The starting design is an antibody Fv against macrophage migration inhibitory factor (MIF) from Eubacteriales. Structures and binding effects here are all model predictions, not experimental findings.

Target: MPYIDAKLTISLSSEQKEELKSEFGKLISCLNKTETYLMVGIDDGADLWFGGMKLEAGAYIAVSLLGNAGPDQYDRMTREICKMLQEKFGIASDGVYVTYHPVRDWGWDGHNF

Starting design: VH: EVQLQESGPSLVKPSQTLSLTCSVTGDSITNDAWSWIRKFPGNKLEYMGYILSKSRYYYHPSLKSRISITRDTSKNQYYLQLNSVTTEDTATYYCASEEEFVWGAGTTVTVSS VL: DIVLTQSPATLSVTPGDSVSLSCRASQSVSLNLHWYQQKSHESPRLLIKYAETRGSGIPSRFSGSGSGTDFTLSINSVETEDFGMYFCQQEVDNQSTFGGGTKLEIK

Predicted structure:
């Protein structure tokens, strides 16, 4: 049960949002999770400041998951997210933060897992 | 300890509807996504689709016009319906858990006059 | 659709040999690659999930590696109970496909 909340400075077309969602669907496997339960939120055209300077191209990616993964799995996912954002969206990795939020309790469809 | 068992007819005539039941024990069907997979003569496997909830499911595009996967949470069962069968639908049919990777024993269905 | 190509189709070995089975995807699947064993008249049994994570109760002689398009299942010192069919599965974009299988048989 994962959720990815993506905040990007650049504006995305509908086709680009579908592509970003699909890439996250592939990359959640780094945490031994399937896309079947994955929710992806995309906020494009965001204002982000880093070091007091406005990012022209940047992103904050927050990854929530039920349970936990290992530090090597998180590190691999960060590398793959940064690679994907650069190659497909032109966002350099030094403008990207990724955070991981393991949680104990996760609700869906009126009940907790 | 999740266990799955398929049941239904072993012989179906062409143009009829194939109906199978998967009985699940050891967990509630509300806690996973539940799939149907079939194995043709010659050991080729085809993923048919899954059900996650009443409104959340997936069907393989080649089957989309003829397949239905439904569930009954009170019986802890889910179902396959495949309409308008032909001899090419002759296969061993398996039900499976997506999160636990557990498969049922399989049931062989022959489509013949 | 993403095509999974398994090789070799048949692998004949003597117990005690170490072997590697290949699965190649027509496009990247990241780590969305699972390995199963199926013996005659039995259900498929998960060996490796997400390319490299051993399933519960799976002996340590089984290991998986790879990412993207090239994946390997390794069996260190094959035992007589290991003979049977091996296949890979991918799950990308809510779609799933299987490889054609590798038969591991006694020489």
């Amino acid at each position: 049960m994962p959720y990815i909340d993506a905040k990007l400075t650049i504006s995305l077309s509908s086709e680009q949002k579908e592509e970003l969602k699909s890439e996250f669907g592939k990359l959640i496997s780094c945490l031994n999770k399937t896309e079947t339960y994955l929710m992806v939120g995309i906020d494009d055209g965001a204002d982000l400041w880093f070091g007091g300077m406005k990012l022209e191209a940047g992103a904050y990616i927050a990854v929530s998951l039920l349970g936990n993964a290992g530090p090597d799995q998180y590190d691999r996912m960060t590398r793959e997210i940064c690679k994907m954002l650069q190659e497909k969206f032109g966002i350099a990795s030094d403008g990207v933060y990724v955070t991981y939020h393991p949680v104990r309790d996760w609700g869906w469809d009126g009940h907790n897992f | 300890e999740v266990q799955l068992q398929e049941s239904g007819p072993s012989l179906v005539k062409p143009s009829q509807t194939l109906s199978l039941t998967c009985s699940v024990t050891g967990d509630s069907i509300t806690n996973d996504a539940w799939s149907w997979i079939r194995k043709f003569p010659g050991n080729k496997l085809e993923y048919m689709g899954y059900i996650l909830s009443k409104s959340r499911y997936y069907y393989h595009p080649s089957l989309k016009s003829r397949i239905s996967i439904t569930r009954d949470t009170s019986k802890n069962q889910y179902y396959l319906q495949l309409n308008s069968v032909t001899t090419e639908d002759t296969a061993t049919y398996y039900c499976a858990s997506e999160e636990e990777f557990v498969w049922g024993a399989g049931t062989t269905v022959t489509v013949s006059s | 659709d993403i095509v999974l190509t398994q090789s070799p189709a048949t692998l004949s070995v003597t117990p005690g040999d170490s072997v590697s089975l290949s699965c190649r995807a027509s496009q990247s699947v990241s780590l969305n690659l699972h390995w199963y064993q199926q013996k005659s008249h039995e259900s498929p049994r998960l060996l490796i999930k997400y390319a490299e994570t051993r399933g519960s109760g799976i002996p340590s002689r089984f290991s998986g590696s790879g990412s993207g398009t090239d994946f390997t299942l390794s069996i260190n010192s094959v035992e007589t109970e290991d003979f049977g069919m091996y296949f890979c599965q991918q799950e990308v974009d809510n779609q799933s496909t299987f490889g054609g299988g590798t038969k591991l048989e006694i020489k």

Numbering is sequential along each chain. The light chain lies along the target's helix from Ser22 to Cys30, continues over Asn32 to Glu35, and reaches Arg76. The heavy chain rests against target Thr36, Tyr37 and Trp108. This design is the first baseline, and a candidate replaces the baseline only when predicted to bind better.

How does heavy-chain Ala33Tyr + light-chain Leu31Val + light-chain Asn94Arg affect recognition? Ala33 grazes target Thr36 and Tyr37, and Asn94 grazes Glu35 and Thr36. Leu31 packs against target Ser29, Cys30 and Arg76, with a backbone hydrogen bond to Ser29.

Result: Predicted recognition suffers badly, and no reliable pose emerges. Crowding by the larger residues or lost leucine packing could be responsible.

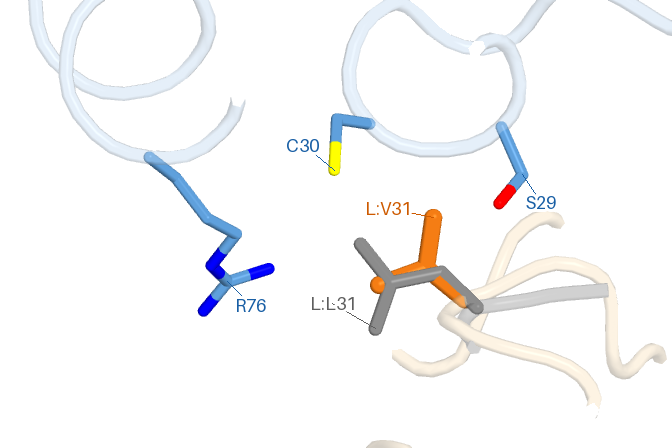
Light-chain Leu31Val, overlaid on the baseline pose near target Ser29, Cys30 and Arg76, with the old side chain gray, the new one orange and target residues blue. In every panel, a dashed line is a polar contact in that particular model; the text goes by what most predictions agree on, which may be fewer bonds.

Does heavy-chain Asp32Trp + heavy-chain Ala33Trp + light-chain Asn94Tyr compromise binding? All three original residues only skim the target, around Glu35 to Tyr37.

Result: Yes, severely, in the prediction. The antibody has no dependable placement. Slight contact need not mean spare room, and three aromatic side chains may not fit.

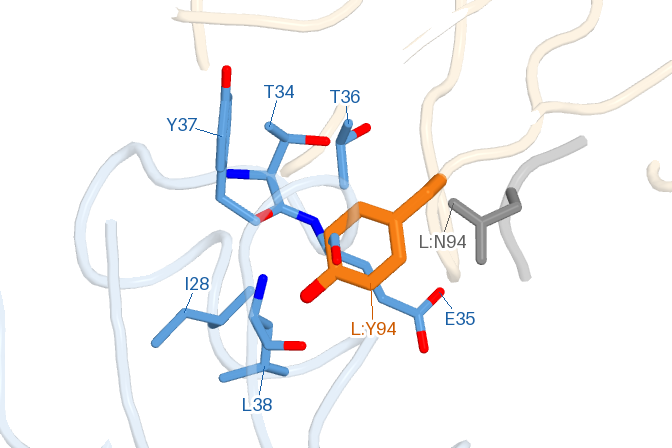
Light-chain Asn94Tyr, overlaid on the baseline pose near target Thr34 to Leu38.

Verdict on light-chain Asp93His? This CDR-L3 aspartate hydrogen-bonds to target Ser22 and, through its backbone, to Glu35, whose negative charge sits close to its own.

Result: Predicted neutral. Histidine keeps the backbone bond, packs against Ser22 and adds a hydrogen bond to Glu35. Relief from repulsion may be offset by the lost Ser22 bond.

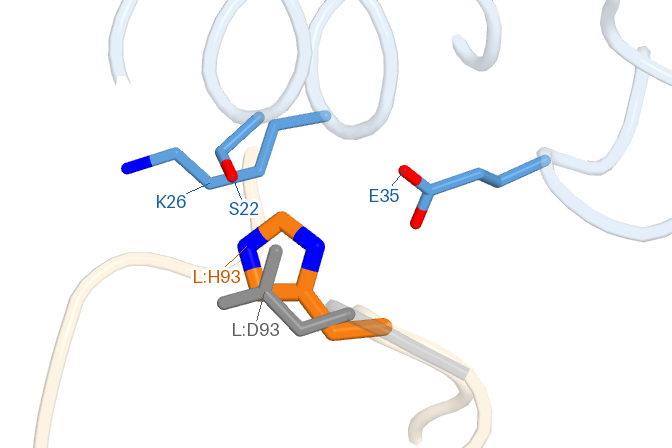
Light-chain Asp93His with target Ser22, Lys26 and Glu35.

Does light-chain Thr53Arg favour or disfavour binding? The threonine, in CDR-L2, hydrogen-bonds to target Asn32.

Result: It is predicted to disfavour binding. Arginine lies against target Asn32 without that bond, suggesting that a short hydroxyl suits the spot better than a long, charged chain.

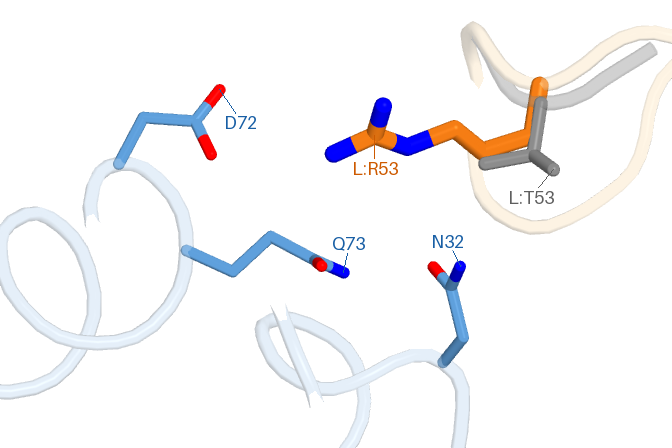
Light-chain Thr53Arg with target Asn32, Asp72 and Gln73.

What is the expected outcome of light-chain Asp93Glu? The aspartate still bonds to target Ser22 and Glu35.

Result: Predicted binding is essentially unchanged. Glutamate retains only the backbone bond to Glu35, losing both the Ser22 bond and the close approach of like charges. The side chain here seems to matter little.

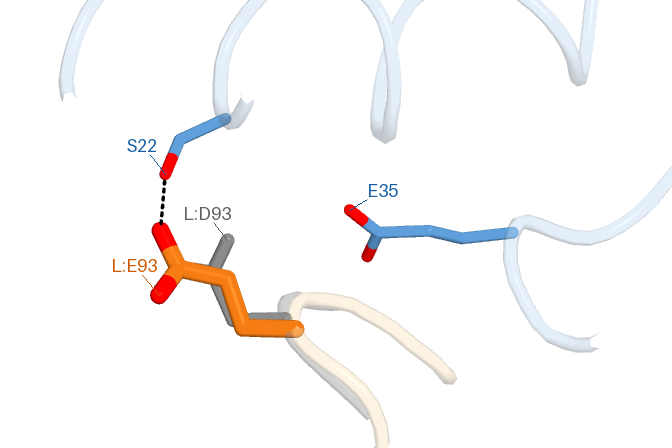
Light-chain Asp93Glu with target Ser22 and Glu35.

What happens to recognition with heavy-chain Leu52Phe + light-chain Tyr50Asn + light-chain Asp93Trp? Leu52 packs against target Tyr37 and Trp108. Tyr50 covers target Ser29, Asn32 and Lys33 and hydrogen-bonds to the Thr34 backbone, while Asp93 meets Ser22 and Glu35.

Result: Modelled recognition falls sharply, with no trustworthy pose. Losing the broad tyrosine ring is a plausible cause, though the substitutions cannot be separated.

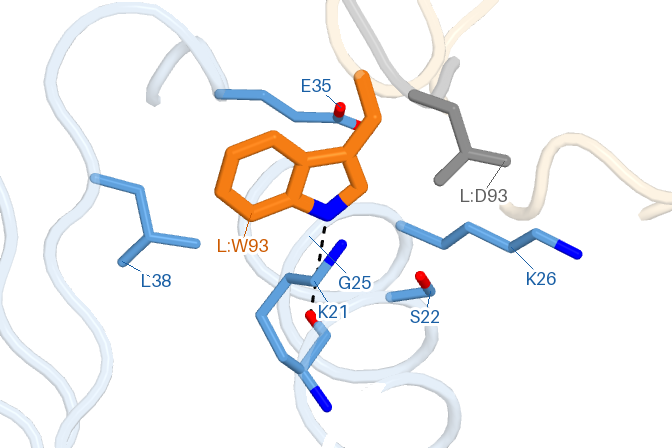
Light-chain Asp93Trp with target Ser22, Lys26 and Glu35.

Does light-chain Asn32Ala compromise binding? This CDR-L1 asparagine hydrogen-bonds to target Ser29 and the backbone of Lys26.

Result: No, it strengthens predicted binding and becomes the baseline. Alanine bonds to Ser29 through its backbone, and light-chain Ser30 picks up the bond to the Lys26 backbone, although light-chain Asp93 loses its Ser22 bond. A smaller side chain may let the loop settle better against the helix.

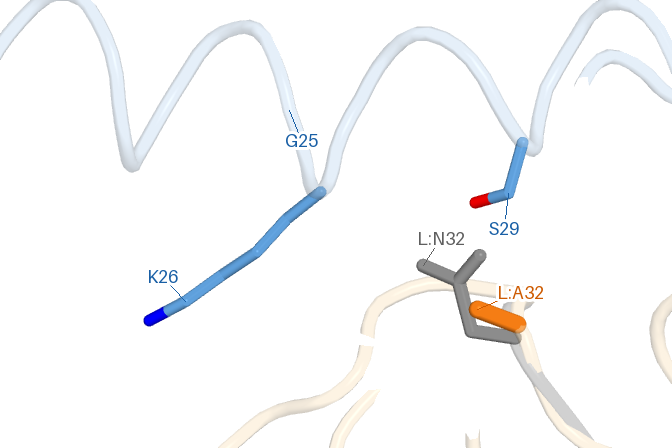
Light-chain Asn32Ala with target Gly25, Lys26 and Ser29.

Verdict on heavy-chain Leu52Met + light-chain Ala32Ser + light-chain Tyr50Pro? Leu52 contacts target Tyr37 and Trp108, Ala32 bonds to Ser29, and Tyr50 covers target Ser29, Asn32 and Lys33.

Result: Predicted to be strongly detrimental, with no credible pose. Proline removes the aromatic ring and constrains the backbone, making it a suspect, but the other substitutions may contribute.

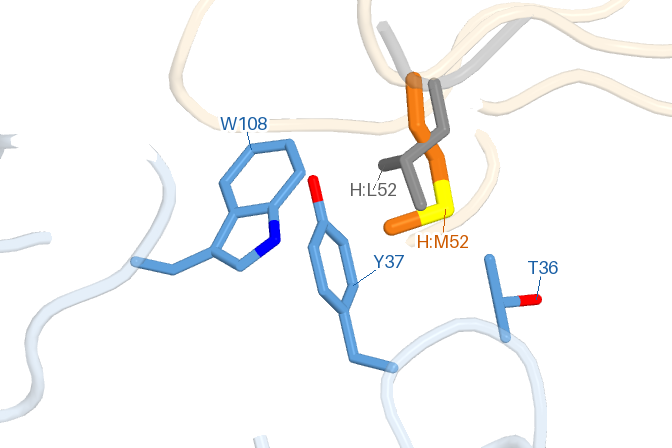
Heavy-chain Leu52Met with target Thr36, Tyr37 and Trp108.

Does heavy-chain Ser53Arg + light-chain Ser28Asn + light-chain Ala32Ser favour or disfavour binding? Ser53 rests on target Trp108, Ser28 brushes Lys26, and Ala32 makes its backbone bond to Ser29.

Result: It does neither in the prediction. Those contacts persist, Arg53 adds a salt bridge to target Asp109, and light-chain Asp93 regains its Ser22 bond. The bridge may be too exposed to water to help, or another substitution may cancel its benefit.

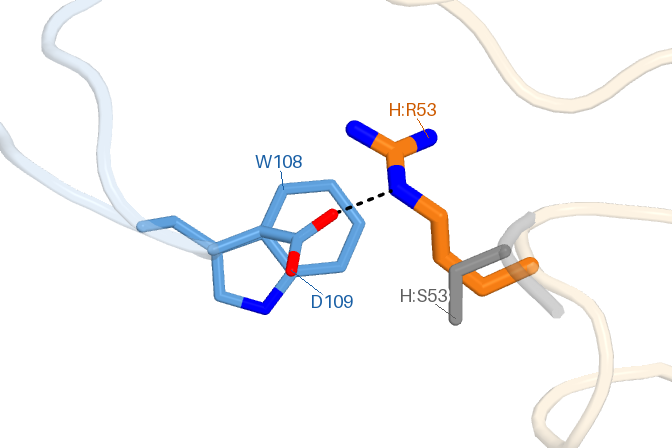
Heavy-chain Ser53Arg with target Trp108 and Asp109.

What is the expected outcome of heavy-chain Glu99Leu + light-chain Ser30Ala + light-chain Asp93His? Glu99, in CDR-H3, packs against target Tyr37. Ser30 lies against target Lys26 and hydrogen-bonds to its backbone and to Ser29. Asp93 keeps its backbone bond to Glu35, with their charges close.

Result: Binding is predicted to improve, and all three enter the baseline. Leu99 packs against target Met1 as well as Tyr37, while Ala30 keeps only the Lys26 packing. His93 touches Ser22 and Lys26 and adds a bond to Glu35. Leucine plausibly suits its nonpolar neighbours better than an acid does, and histidine alone was neutral earlier, but the gain belongs to the combination.

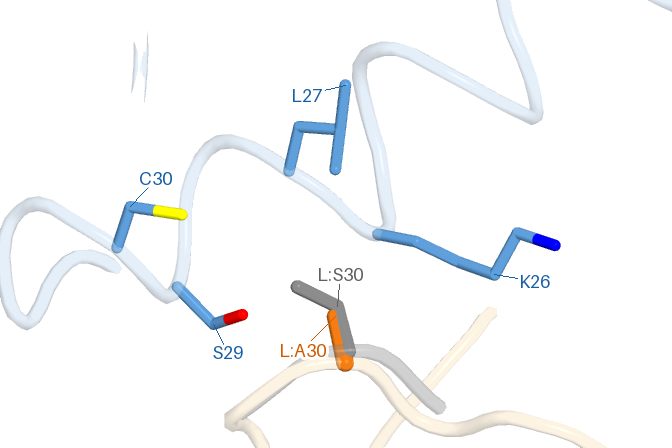
Light-chain Ser30Ala with target Lys26, Leu27, Ser29 and Cys30.

How does light-chain Tyr50Gln affect recognition? The tyrosine spans target Ser29, Asn32 and Lys33 and bonds to the Thr34 backbone.

Result: Predicted recognition suffers greatly. Glutamine still touches Ser29 and Asn32, but loses the Lys33 packing and bonds to the backbone of Lys33 instead of Thr34. Light-chain Thr53 also loses its bond to target Asn32. The ring probably both covers this loop and helps position its neighbour, consistent with the earlier candidates that replaced it.

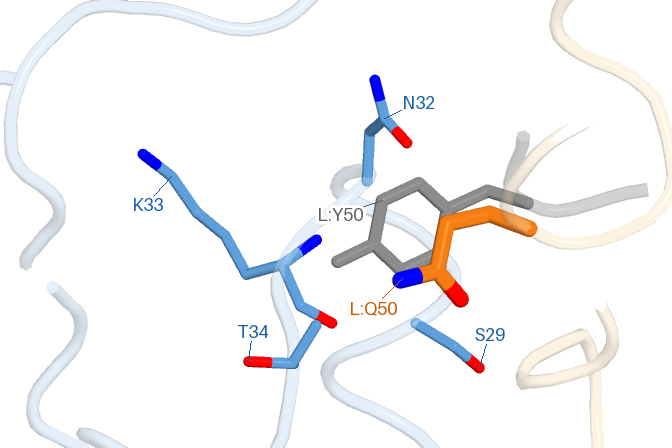
Light-chain Tyr50Gln with target Ser29, Asn32, Lys33 and Thr34.

Does light-chain His93Trp compromise binding? Histidine packs against target Ser22 and Lys26 and bonds to Glu35 through both side chain and backbone.

Result: No, predicted binding is intact, and the baseline stays. Tryptophan keeps the packing and backbone bond, trading the other Glu35 bond for one to the Ser22 backbone. The site appears to tolerate bulk, so this tryptophan is unlikely to explain the earlier three-way loss.

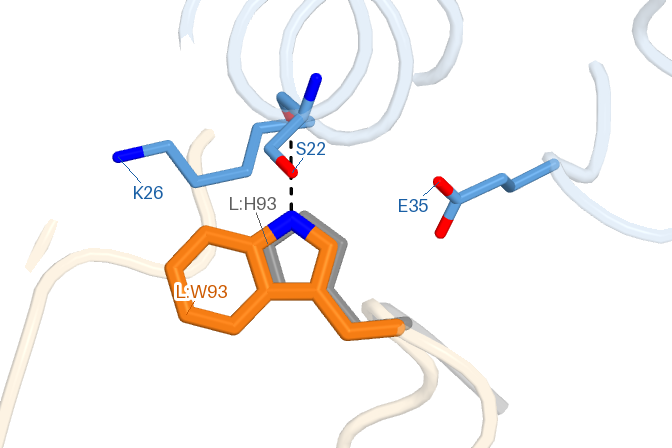
Light-chain His93Trp with target Ser22, Lys26 and Glu35.

Verdict on light-chain Ala32Asn + His93Asp + Gln95Arg? Ala32 bonds to target Ser29, His93 contacts Ser22, Lys26 and Glu35, and Gln95 has no lasting target contact.

Result: Predicted detrimental. The restored asparagine bonds to target Lys26 and Ser29, the aspartate regains its Ser22 bond and its repulsion with Glu35, and Arg95 makes no steady contact. Undoing the helpful alanine substitution is a likely contributor, though it is not isolated here.

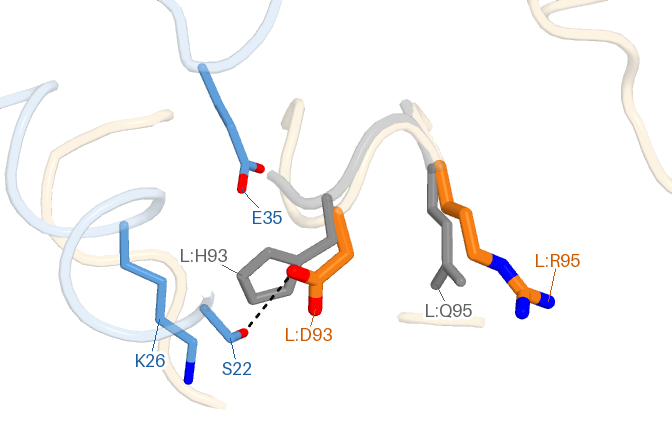
Light-chain His93Asp + Gln95Arg with target Ser22, Lys26 and Glu35.

Does heavy-chain Asn31Lys favour or disfavour binding? This CDR-H1 asparagine only brushes target Met1, Tyr37, His111 and Phe113.

Result: Neither, as modelled. Lysine skims much the same surface, with target Asn112 in place of His111, and its charge apparently finds no partner.

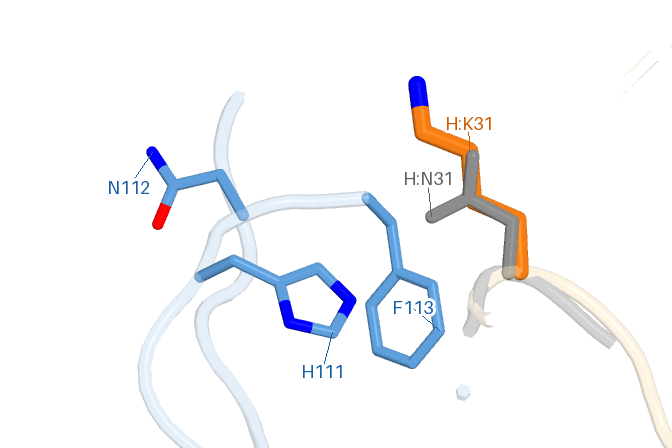
Heavy-chain Asn31Lys with target His111, Asn112 and Phe113.

What is the expected outcome of heavy-chain Tyr50Ile? This CDR-H2 tyrosine packs against target Thr36.

Result: Predicted binding improves, making this the baseline. Isoleucine hardly touches Thr36, but heavy-chain Ala33 now packs against target Tyr37, and heavy-chain Glu98 packs against and hydrogen-bonds to Thr34. Light-chain His93 loses its Lys26 packing. Removing the ring may let the neighbouring heavy-chain loops move closer.

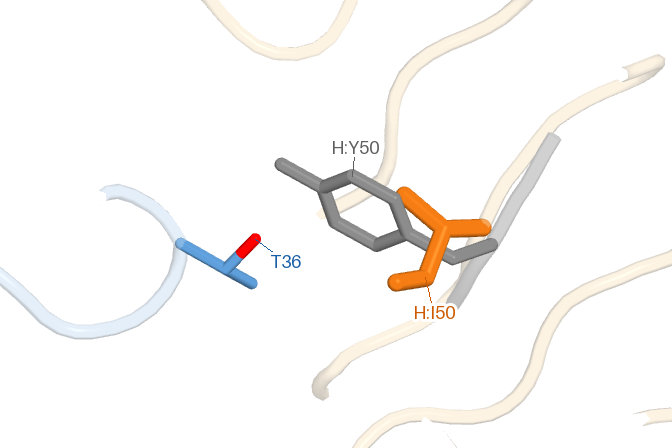
Heavy-chain Tyr50Ile with target Thr36.

The best design overall carries heavy-chain Tyr50Ile + Glu99Leu and light-chain Ser30Ala + Asn32Ala + Asp93His. It has a confidently modelled interface and is predicted to bind far better than the starting design.

Final design: VH: EVQLQESGPSLVKPSQTLSLTCSVTGDSITNDAWSWIRKFPGNKLEYMGIILSKSRYYYHPSLKSRISITRDTSKNQYYLQLNSVTTEDTATYYCASELEFVWGAGTTVTVSS VL: DIVLTQSPATLSVTPGDSVSLSCRASQSVALALHWYQQKSHESPRLLIKYAETRGSGIPSRFSGSGSGTDFTLSINSVETEDFGMYFCQQEVHNQSTFGGGTKLEIK

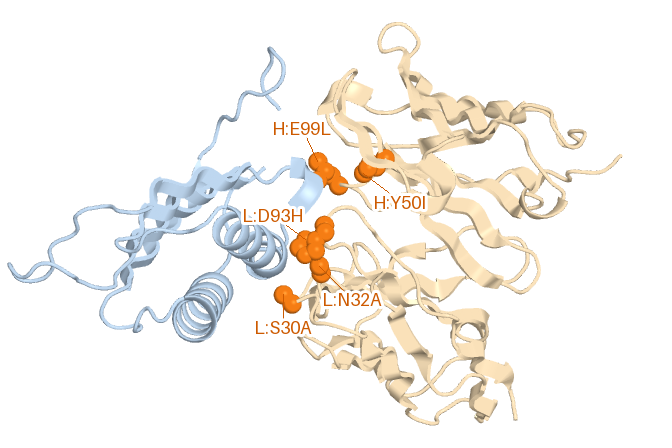
The final complex, with the target pale blue, the binder pale orange and side chains that differ from the start as orange spheres.

Along the target's Lys26 to Ser29 helix, the predictions favour a small residue at light-chain 32, with alanine also fitting at 30. Over the adjoining loop they favour light-chain Tyr50 and the short hydroxyl of Thr53. Light-chain Leu31 and Glu52 meet target Arg76 through packing and a salt bridge, though neither is tested alone. Light-chain 93 accepts varied side chains while its backbone holds target Glu35.

Around target Met1, Tyr37 and Trp108, the favoured design has leucines at heavy-chain 52 and 99. Isoleucine is preferred to tyrosine at heavy-chain 50, apparently letting heavy-chain Ala33 and Glu98 engage target Thr34 to Tyr37.

The predictions argue against replacing light-chain Tyr50, putting arginine at light-chain 53, or enlarging heavy-chain 33 and light-chain 94 together. They show no clear reward for adding positive charge at heavy-chain 31 or 53.